The target is a putative pre-16S rRNA nuclease from an Acidimicrobiia bacterium.

Target sequence: MTDRRLIGLDMGLRRVGVAVTAGAIALARETVDRDDALKALHDLCDEIDPEWIVVGLPVSLDGSETDSAAEARRFGLDVARGTGRTVVFWDERFTSVMAARELGAAGTTGSRRKAATDQVAAAIVLQAYLDGTRT

Starting nanobody, numbered sequentially along the chain: QVQLQESGGGLVQSGGSLRLSCAASRNILIFNEMGWYRQAPGNQRELVASITNYGSTNYVDSVKGRFTISRDIAENTVYLQMNSLNPEDTAVYYCKGSQLLPRGPEDYWGKGTQVTVSS

Predicted structure:
Amino acid sequence: MTDRRLIGLDMGLRRVGVAVTAGAIALARETVDRDDALKALHDLCDEIDPEWIVVGLPVSLDGSETDSAAEARRFGLDVARGTGRTVVFWDERFTSVMAARELGAAGTTGSRRKAATDQVAAAIVLQAYLDGTRT
Amino acid sequence: QVQLQESGGGLVQSGGSLRLSCAASRNILIFNEMGWYRQAPGNQRELVASITNYGSTNYVDSVKGRFTISRDIAENTVYLQMNSLNPEDTAVYYCKGSQLLPRGPEDYWGKGTQVTVSS
């Protein structure tokens, strides 16, 4: 069985966390400014040729659609258009992304903390997707 | 071009069971959501059950506890196990897949399979 080549995204207000697959493992790759994200993703798609892109949806714990989730859905459409790749969404309630963000906030300072947290969150989303879609 | 092919329909007595299959020509994980819809003569097509690419399921109230949607990712197939069937379940059942493509959202439909439940 061939392991999938995927990109995982965690969209924040100003930045996008990016993760990629390495075999069966999701690895944090980078964090990019929201305004630069589509160009960076286009270049990354050329580099790794992903089968599709996974975008996390920050739905609230009670299942209601948040403003952030609506923005993530709109971003997913922009990503599909900008990269030429199929986009799928992952409901973040099925992962420990919130716990990872809390730990990241406690462990570093300033913009380095925020950047590390975003790409780690993307890796957690992508790993949960891989684990939840195993054949 | 994505194709969906339903099978498993037929005639069954009330109280019986059927298992519908929907085979996709592509990896089913490209769909954000797949589902089963049904249409009885003279009625609008209605949702029966759906499953997201991460495995979360949803059911209309009238089938909860009787129907189960599931999938086999390796076989690119989605199933609908229908138990405790009654005549009101008689309909054509359609498989649907929803995909987000670069040109926008797109729905794909199978051609349908007839389910007939006799008294």

All structures and binding outcomes here are computed, not measured.

## Design 1: I30V, N32P, Y54S

The modeled complex suggests that I30V, N32P and Y54S together greatly loosen binding versus the starting nanobody, which remains the incumbent. In CDR1, I30 rests on target W52, while N32 hydrogen-bonds to the backbone of target V87 and F89. In CDR2, Y54 covers target F89, W90, D91 and F94.

The variant cannot be placed reliably. Proline lacks asparagine's side-chain amide and the other swaps remove packing surface, so any of them could contribute.

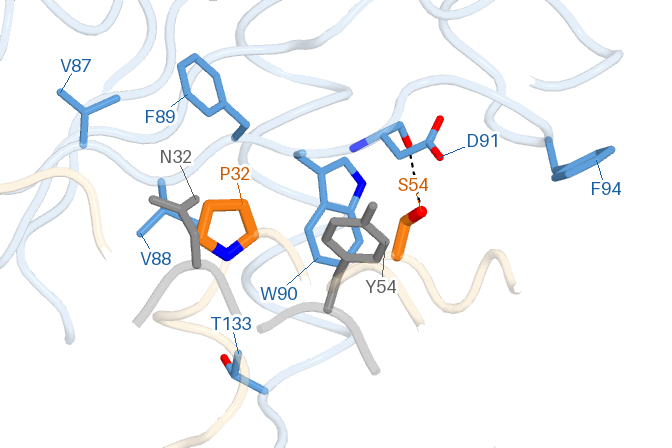
Binder swaps Y54S and N32P near target V87, F89, W90 and D91, with old side chains gray, new ones orange and target residues blue. Each close-up shows one of several predicted models, with close polar atoms joined by dashes; the text goes by what most predictions agree on, which may be fewer bonds.

## Design 2: L100R

Logged L100R. Predicted affinity: much worse than the incumbent's. In CDR3, L100 sits against target L77, V87 and F89 and pairs its backbone with that of V87. With arginine, no trustworthy pose emerges, plausibly because this hydrophobic patch cannot compensate for burying a charge.

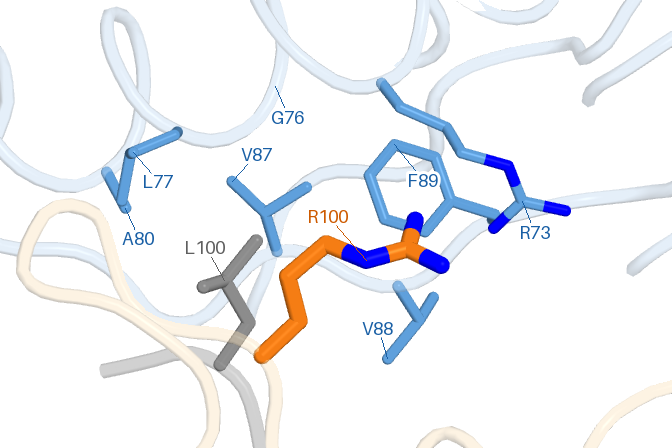
Binder L100R laid onto the earlier pose, near target L77, A80, V87 and F89.

## Design 3: L29Y, P102M, G104V

Entry for L29Y, P102M and G104V: a large predicted regression from the incumbent. Before the swaps, binder L29 contacts target W52 and T133, binder P102 meets target A80, G84 and R85, and binder G104 grazes target L77. The new contacts are uncertain. Every swap adds bulk, so crowding is possible, but no single cause is isolated.

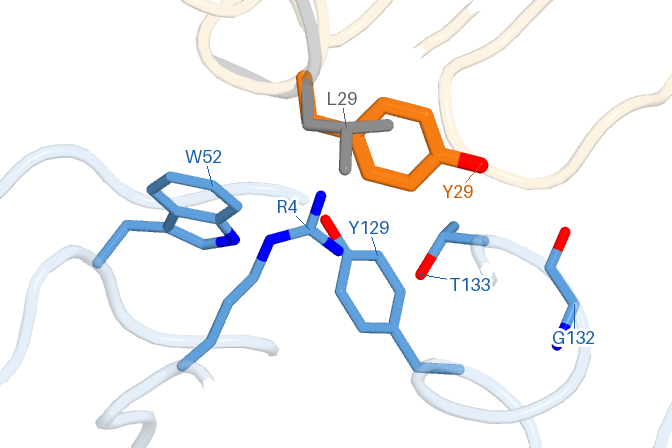
Binder L29Y overlaid on the earlier pose, beside target R4, W52, Y129 and T133.

## Design 4: P102L

Variant P102L on the binder; computed affinity falls far below the incumbent's. Binder P102 lies where the target helix bearing A80 gives way to the loop containing G84 and R85. The leucine variant finds no dependable pose. Proline's compact ring may fit this corner better, or its restricted backbone may hold CDR3 in shape.

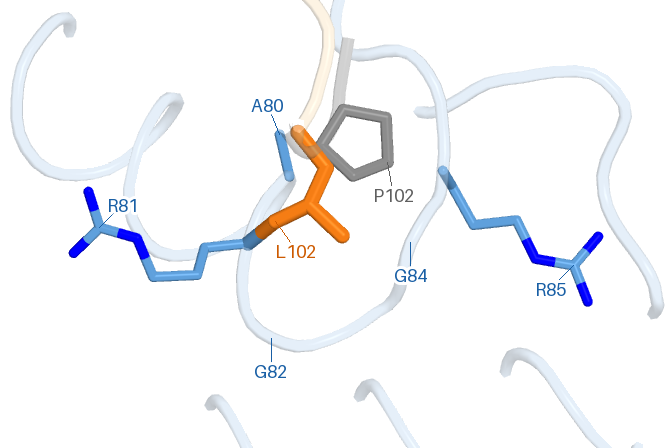
Binder P102L beside target A80, R81, G84 and R85.

## Design 5: N27S, S56D, L101Y

Modeling suggests that N27S, S56D and L101Y together tighten binding, and all three carry forward into a new incumbent. Binder S27 only brushes target W52, where asparagine packed. Binder position 56 trades a glancing contact with target F94 for one with R93. Binder Y101 settles against target T86, which leucine hardly reached.

Elsewhere, binder N53 gains a hydrogen bond to the target F89 backbone, and framework A74 meets target T135. The benefit may be partly indirect and cannot be assigned to one swap.

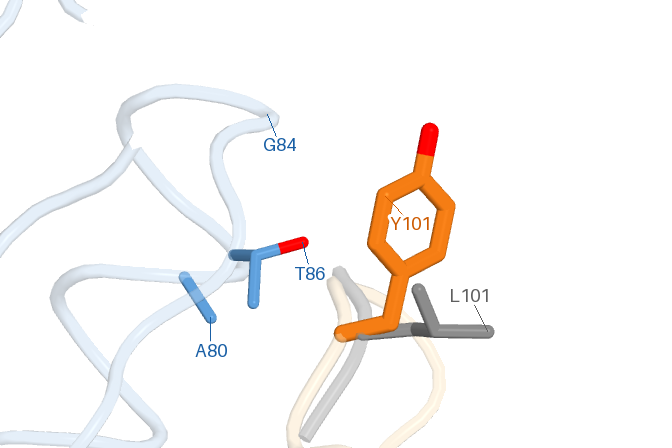
Binder L101Y near target A80, G84 and T86.

## Design 6: Y54P

Logged Y54P. Expected affinity: sharply worsened. The incumbent's Y54 lies across target W90, D91 and F94, whereas the proline variant has no reliable placement. Losing the aromatic face probably costs packing, and proline may also distort CDR2.

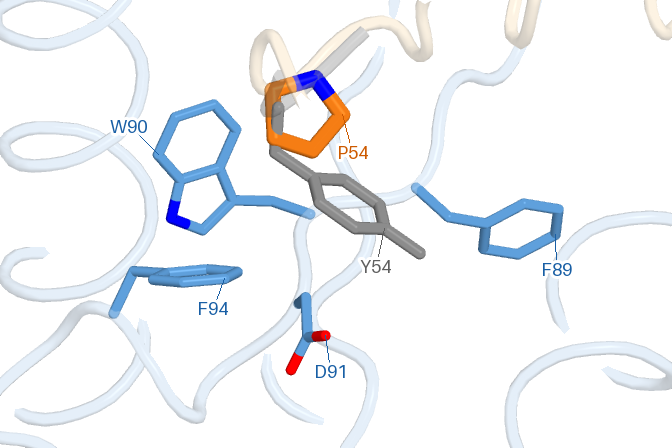
Binder Y54P with target F89, W90, D91 and F94.

## Design 7: Y54G

Entry for Y54G: a predicted regression from the incumbent. Glycine removes the side chain that covers target W90, D91 and F94, and the pose is again uncertain. Since glycine imposes none of proline's rigidity, the missing tyrosine side chain likely matters in itself.

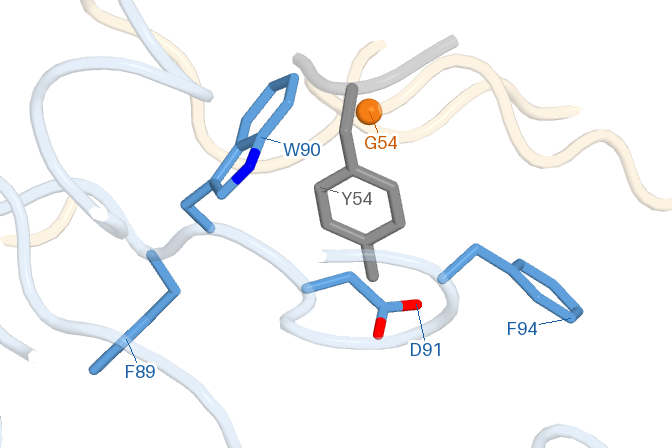
Binder Y54G facing target F89, W90, D91 and F94.

## Design 8: Y101V

Variant Y101V; predicted affinity rises, making this the incumbent. Binder Y101 packed against target T86, while valine only skims target A80 and T86. Contacts alone do not explain the gain. Perhaps accommodating the large ring costs CDR3 more than its packing returns.

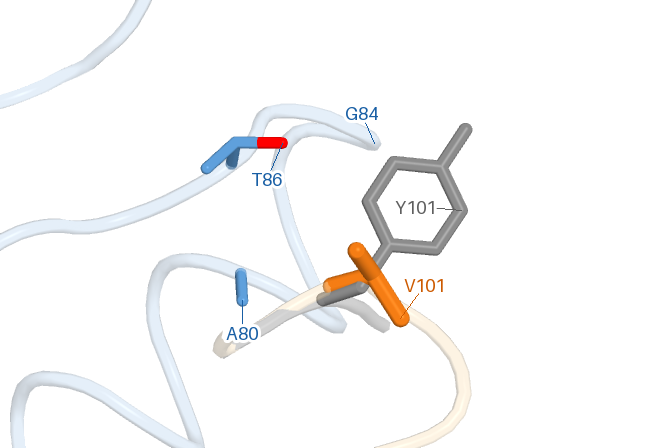
Binder Y101V next to target A80, G84 and T86.

## Design 9: Y54T

The modeled complex suggests that Y54T loosens binding versus the incumbent. Threonine still touches target W90 and D91, as the incumbent's tyrosine does, but binder N32 loses its hydrogen bond to the target V87 backbone. A short, branched side chain may reach the same neighbors yet seat the binder less well along the strand.

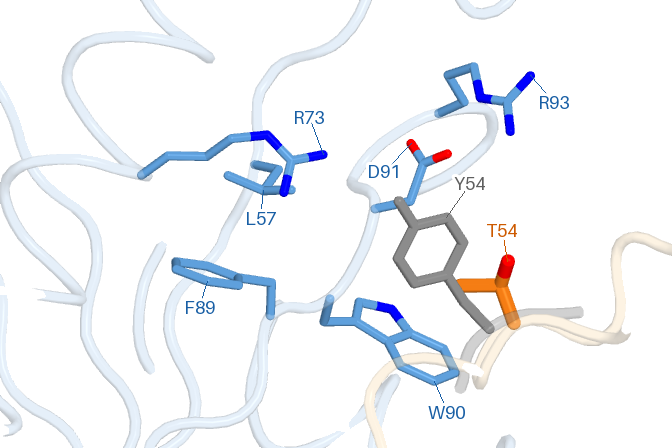
Binder Y54T among target F89, W90, D91 and R93.

## Design 10: V101G

Logged V101G. Predicted affinity: improved, and this design takes over as incumbent. Binder G101 makes only marginal contact with target A80, R85 and T86, and binder P102 stops packing against target A80 and R85.

No added packing accounts for the result. The progression from tyrosine to valine to glycine suggests that less bulk or more backbone freedom helps CDR3 settle. If so, design 5 may have gained despite its tyrosine.

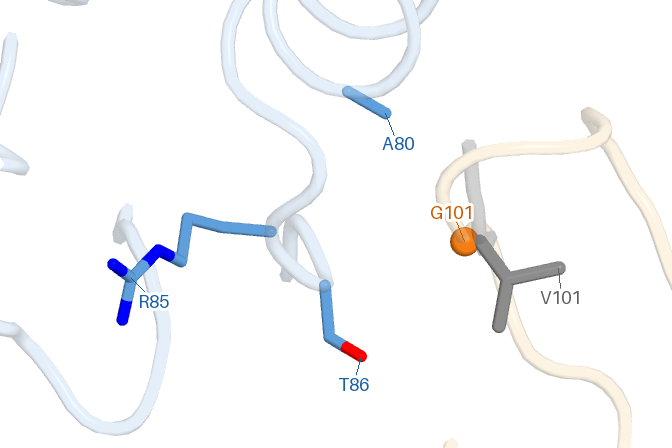
Binder V101G near target A80, R85 and T86.

## Design 11: N53S, Y54F, G104E

Entry for N53S, Y54F and G104E: a steep regression from the incumbent in modeled binding. The pose shifts. Binder S53 lacks asparagine's hydrogen bond to the target F89 backbone. Binder F54 leaves target W90, packs against L57, V59, R73 and D91, and forms a backbone hydrogen bond to target R93. Binder E104 has no lasting contact.

Binder R26 gains a salt bridge with target E51 but approaches the like charge of target R4, and binder S27 meets target T133. Meanwhile, binder L29 loses target W52 and T133, and binder N32 loses its packing with target V88. The new contacts apparently fail to replace the old.

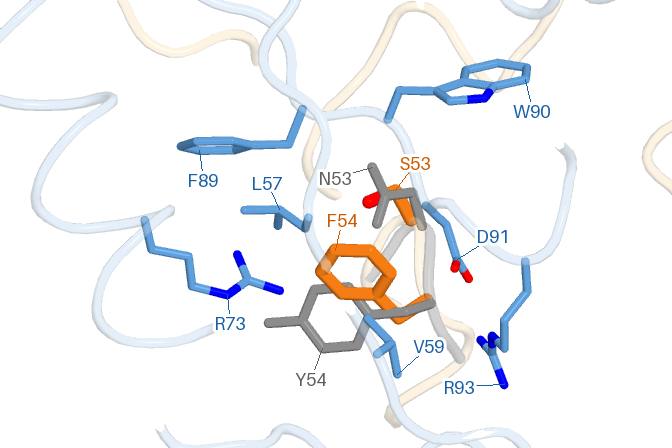
Binder Y54F and N53S, with the old binder laid onto the new pose, near target L57, V59, R73, F89, D91 and R93.

## Design 12: L29P, I30K, L100S

Variant L29P, I30K and L100S; expected affinity drops far below the incumbent's. Binder L29 and I30 had covered target W52, and binder L100 had filled the patch at target L77, V87 and F89. No convincing pose remains. Disturbing both hydrophobic sites is a likely cause, though the individual costs are unknown.

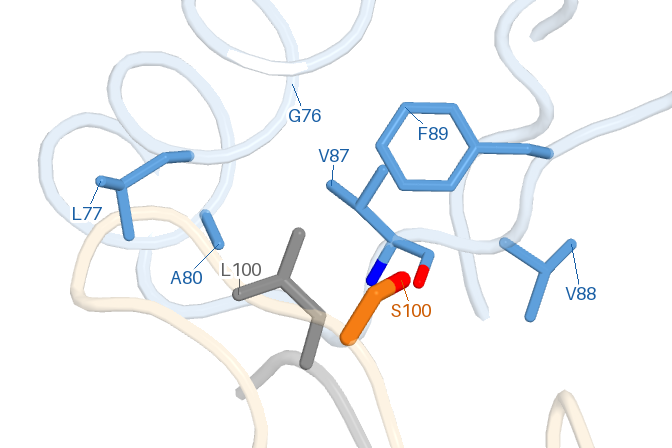
Binder L100S superimposed on the earlier pose, by target L77, V87 and F89.

## Design 13: N32P, Q99L, L100R

Modeling suggests that N32P, Q99L and L100R greatly weaken binding versus the incumbent. The swaps remove the amides through which binder N32 bonds to the target strand and binder Q99 to target T86, and the complex is unresolved. L100R was already very damaging alone, so this says little about the other two.

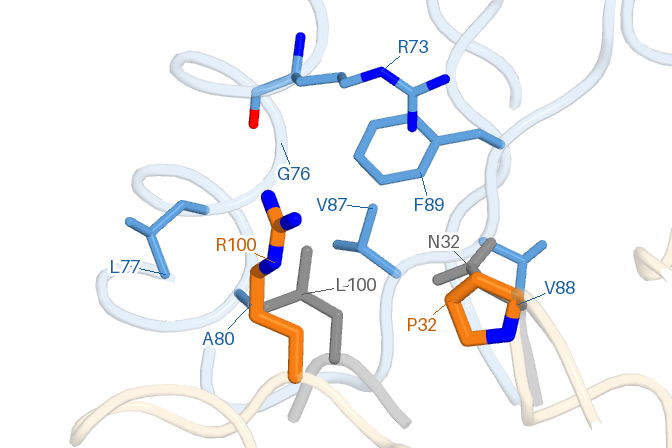
Binder L100R and N32P laid onto the earlier pose, near target L77, V87, V88 and F89.

## Design 14: G104E

Logged G104E. Computed affinity: much worse than the incumbent's. Binder G104 lightly touches target L77. Glutamate finds no stable partner, and binder N32 loses its packing against target F89.

These small contact changes hardly explain the loss; CDR3 may need glycine's flexibility or small size here. This swap could also account for much of the decline in design 11.

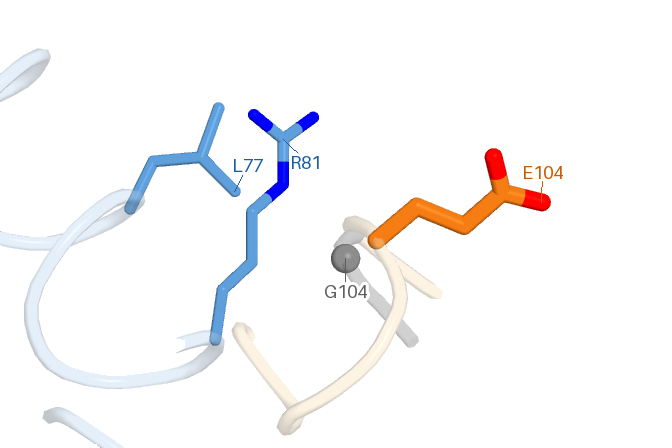
Binder G104E near target L77 and R81.

## Design 15: N32Q

Entry for N32Q: essentially no predicted change, and the incumbent stays. The longer amide keeps its backbone hydrogen bond and packing with target F89 but gives up target V87 and V88. Binder S27 and N53 gain packing with target W52 and W90, respectively. Binder D56 loses both a salt bridge that the incumbent makes with target R93 and an unfavorable approach to target D91. These changes may roughly cancel.

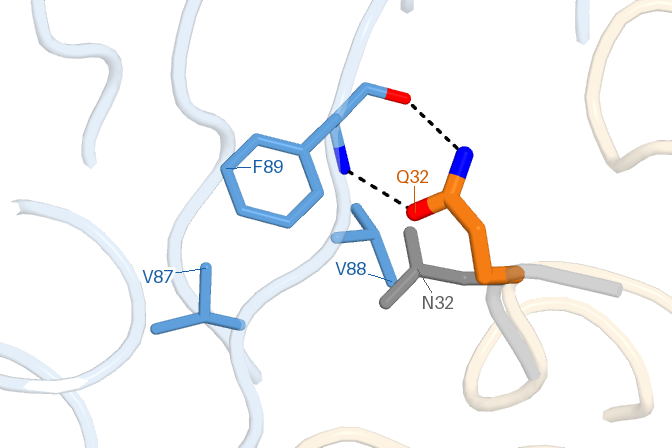
Binder N32Q along target V87, V88 and F89.

## Final design

The best is design 10, which carries N27S, S56D and L101G relative to the start. It is predicted to bind far better than the starting nanobody, with a confidently modeled interface.

Final sequence: QVQLQESGGGLVQSGGSLRLSCAASRSILIFNEMGWYRQAPGNQRELVASITNYGDTNYVDSVKGRFTISRDIAENTVYLQMNSLNPEDTAVYYCKGSQLGPRGPEDYWGKGTQVTVSS

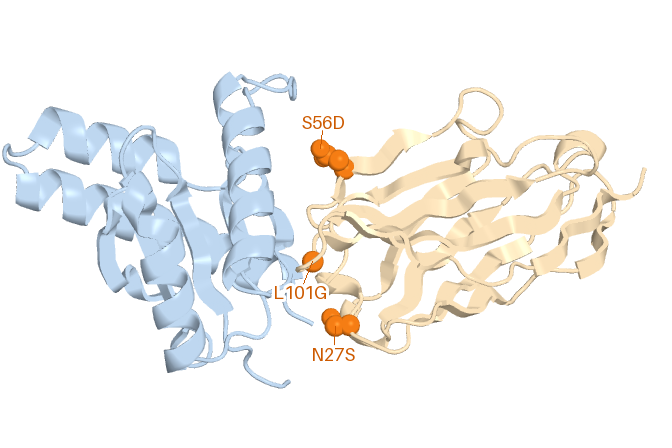
The final complex, with the target pale blue, the binder pale orange and side chains that differ from the start as orange spheres.

## What the target wants

The predictions favor a binder that hydrogen-bonds along the target strand at V87 and F89, using the amides of N32 and N53 and the backbone of L100. Glutamine is tolerated at binder position 32. Around this they favor nonpolar packing: binder L100 on target L77, V87 and F89, binder Y54 over target W90 and D91, and binder L29 and I30 on target W52, although that pair is only changed alongside other swaps.

Supporting contacts, none tested alone, join binder D56 to target R93, binder Q99 to target T86, and framework I73 and A74 to the target's C-terminal end.

In CDR3, the predictions prefer glycine at 101 and 104 and proline at 102, probably for loop shape more than contact. They disfavor arginine at binder position 100, bulk at 101, leucine at 102, glutamate at 104, and small residues or proline in place of Y54.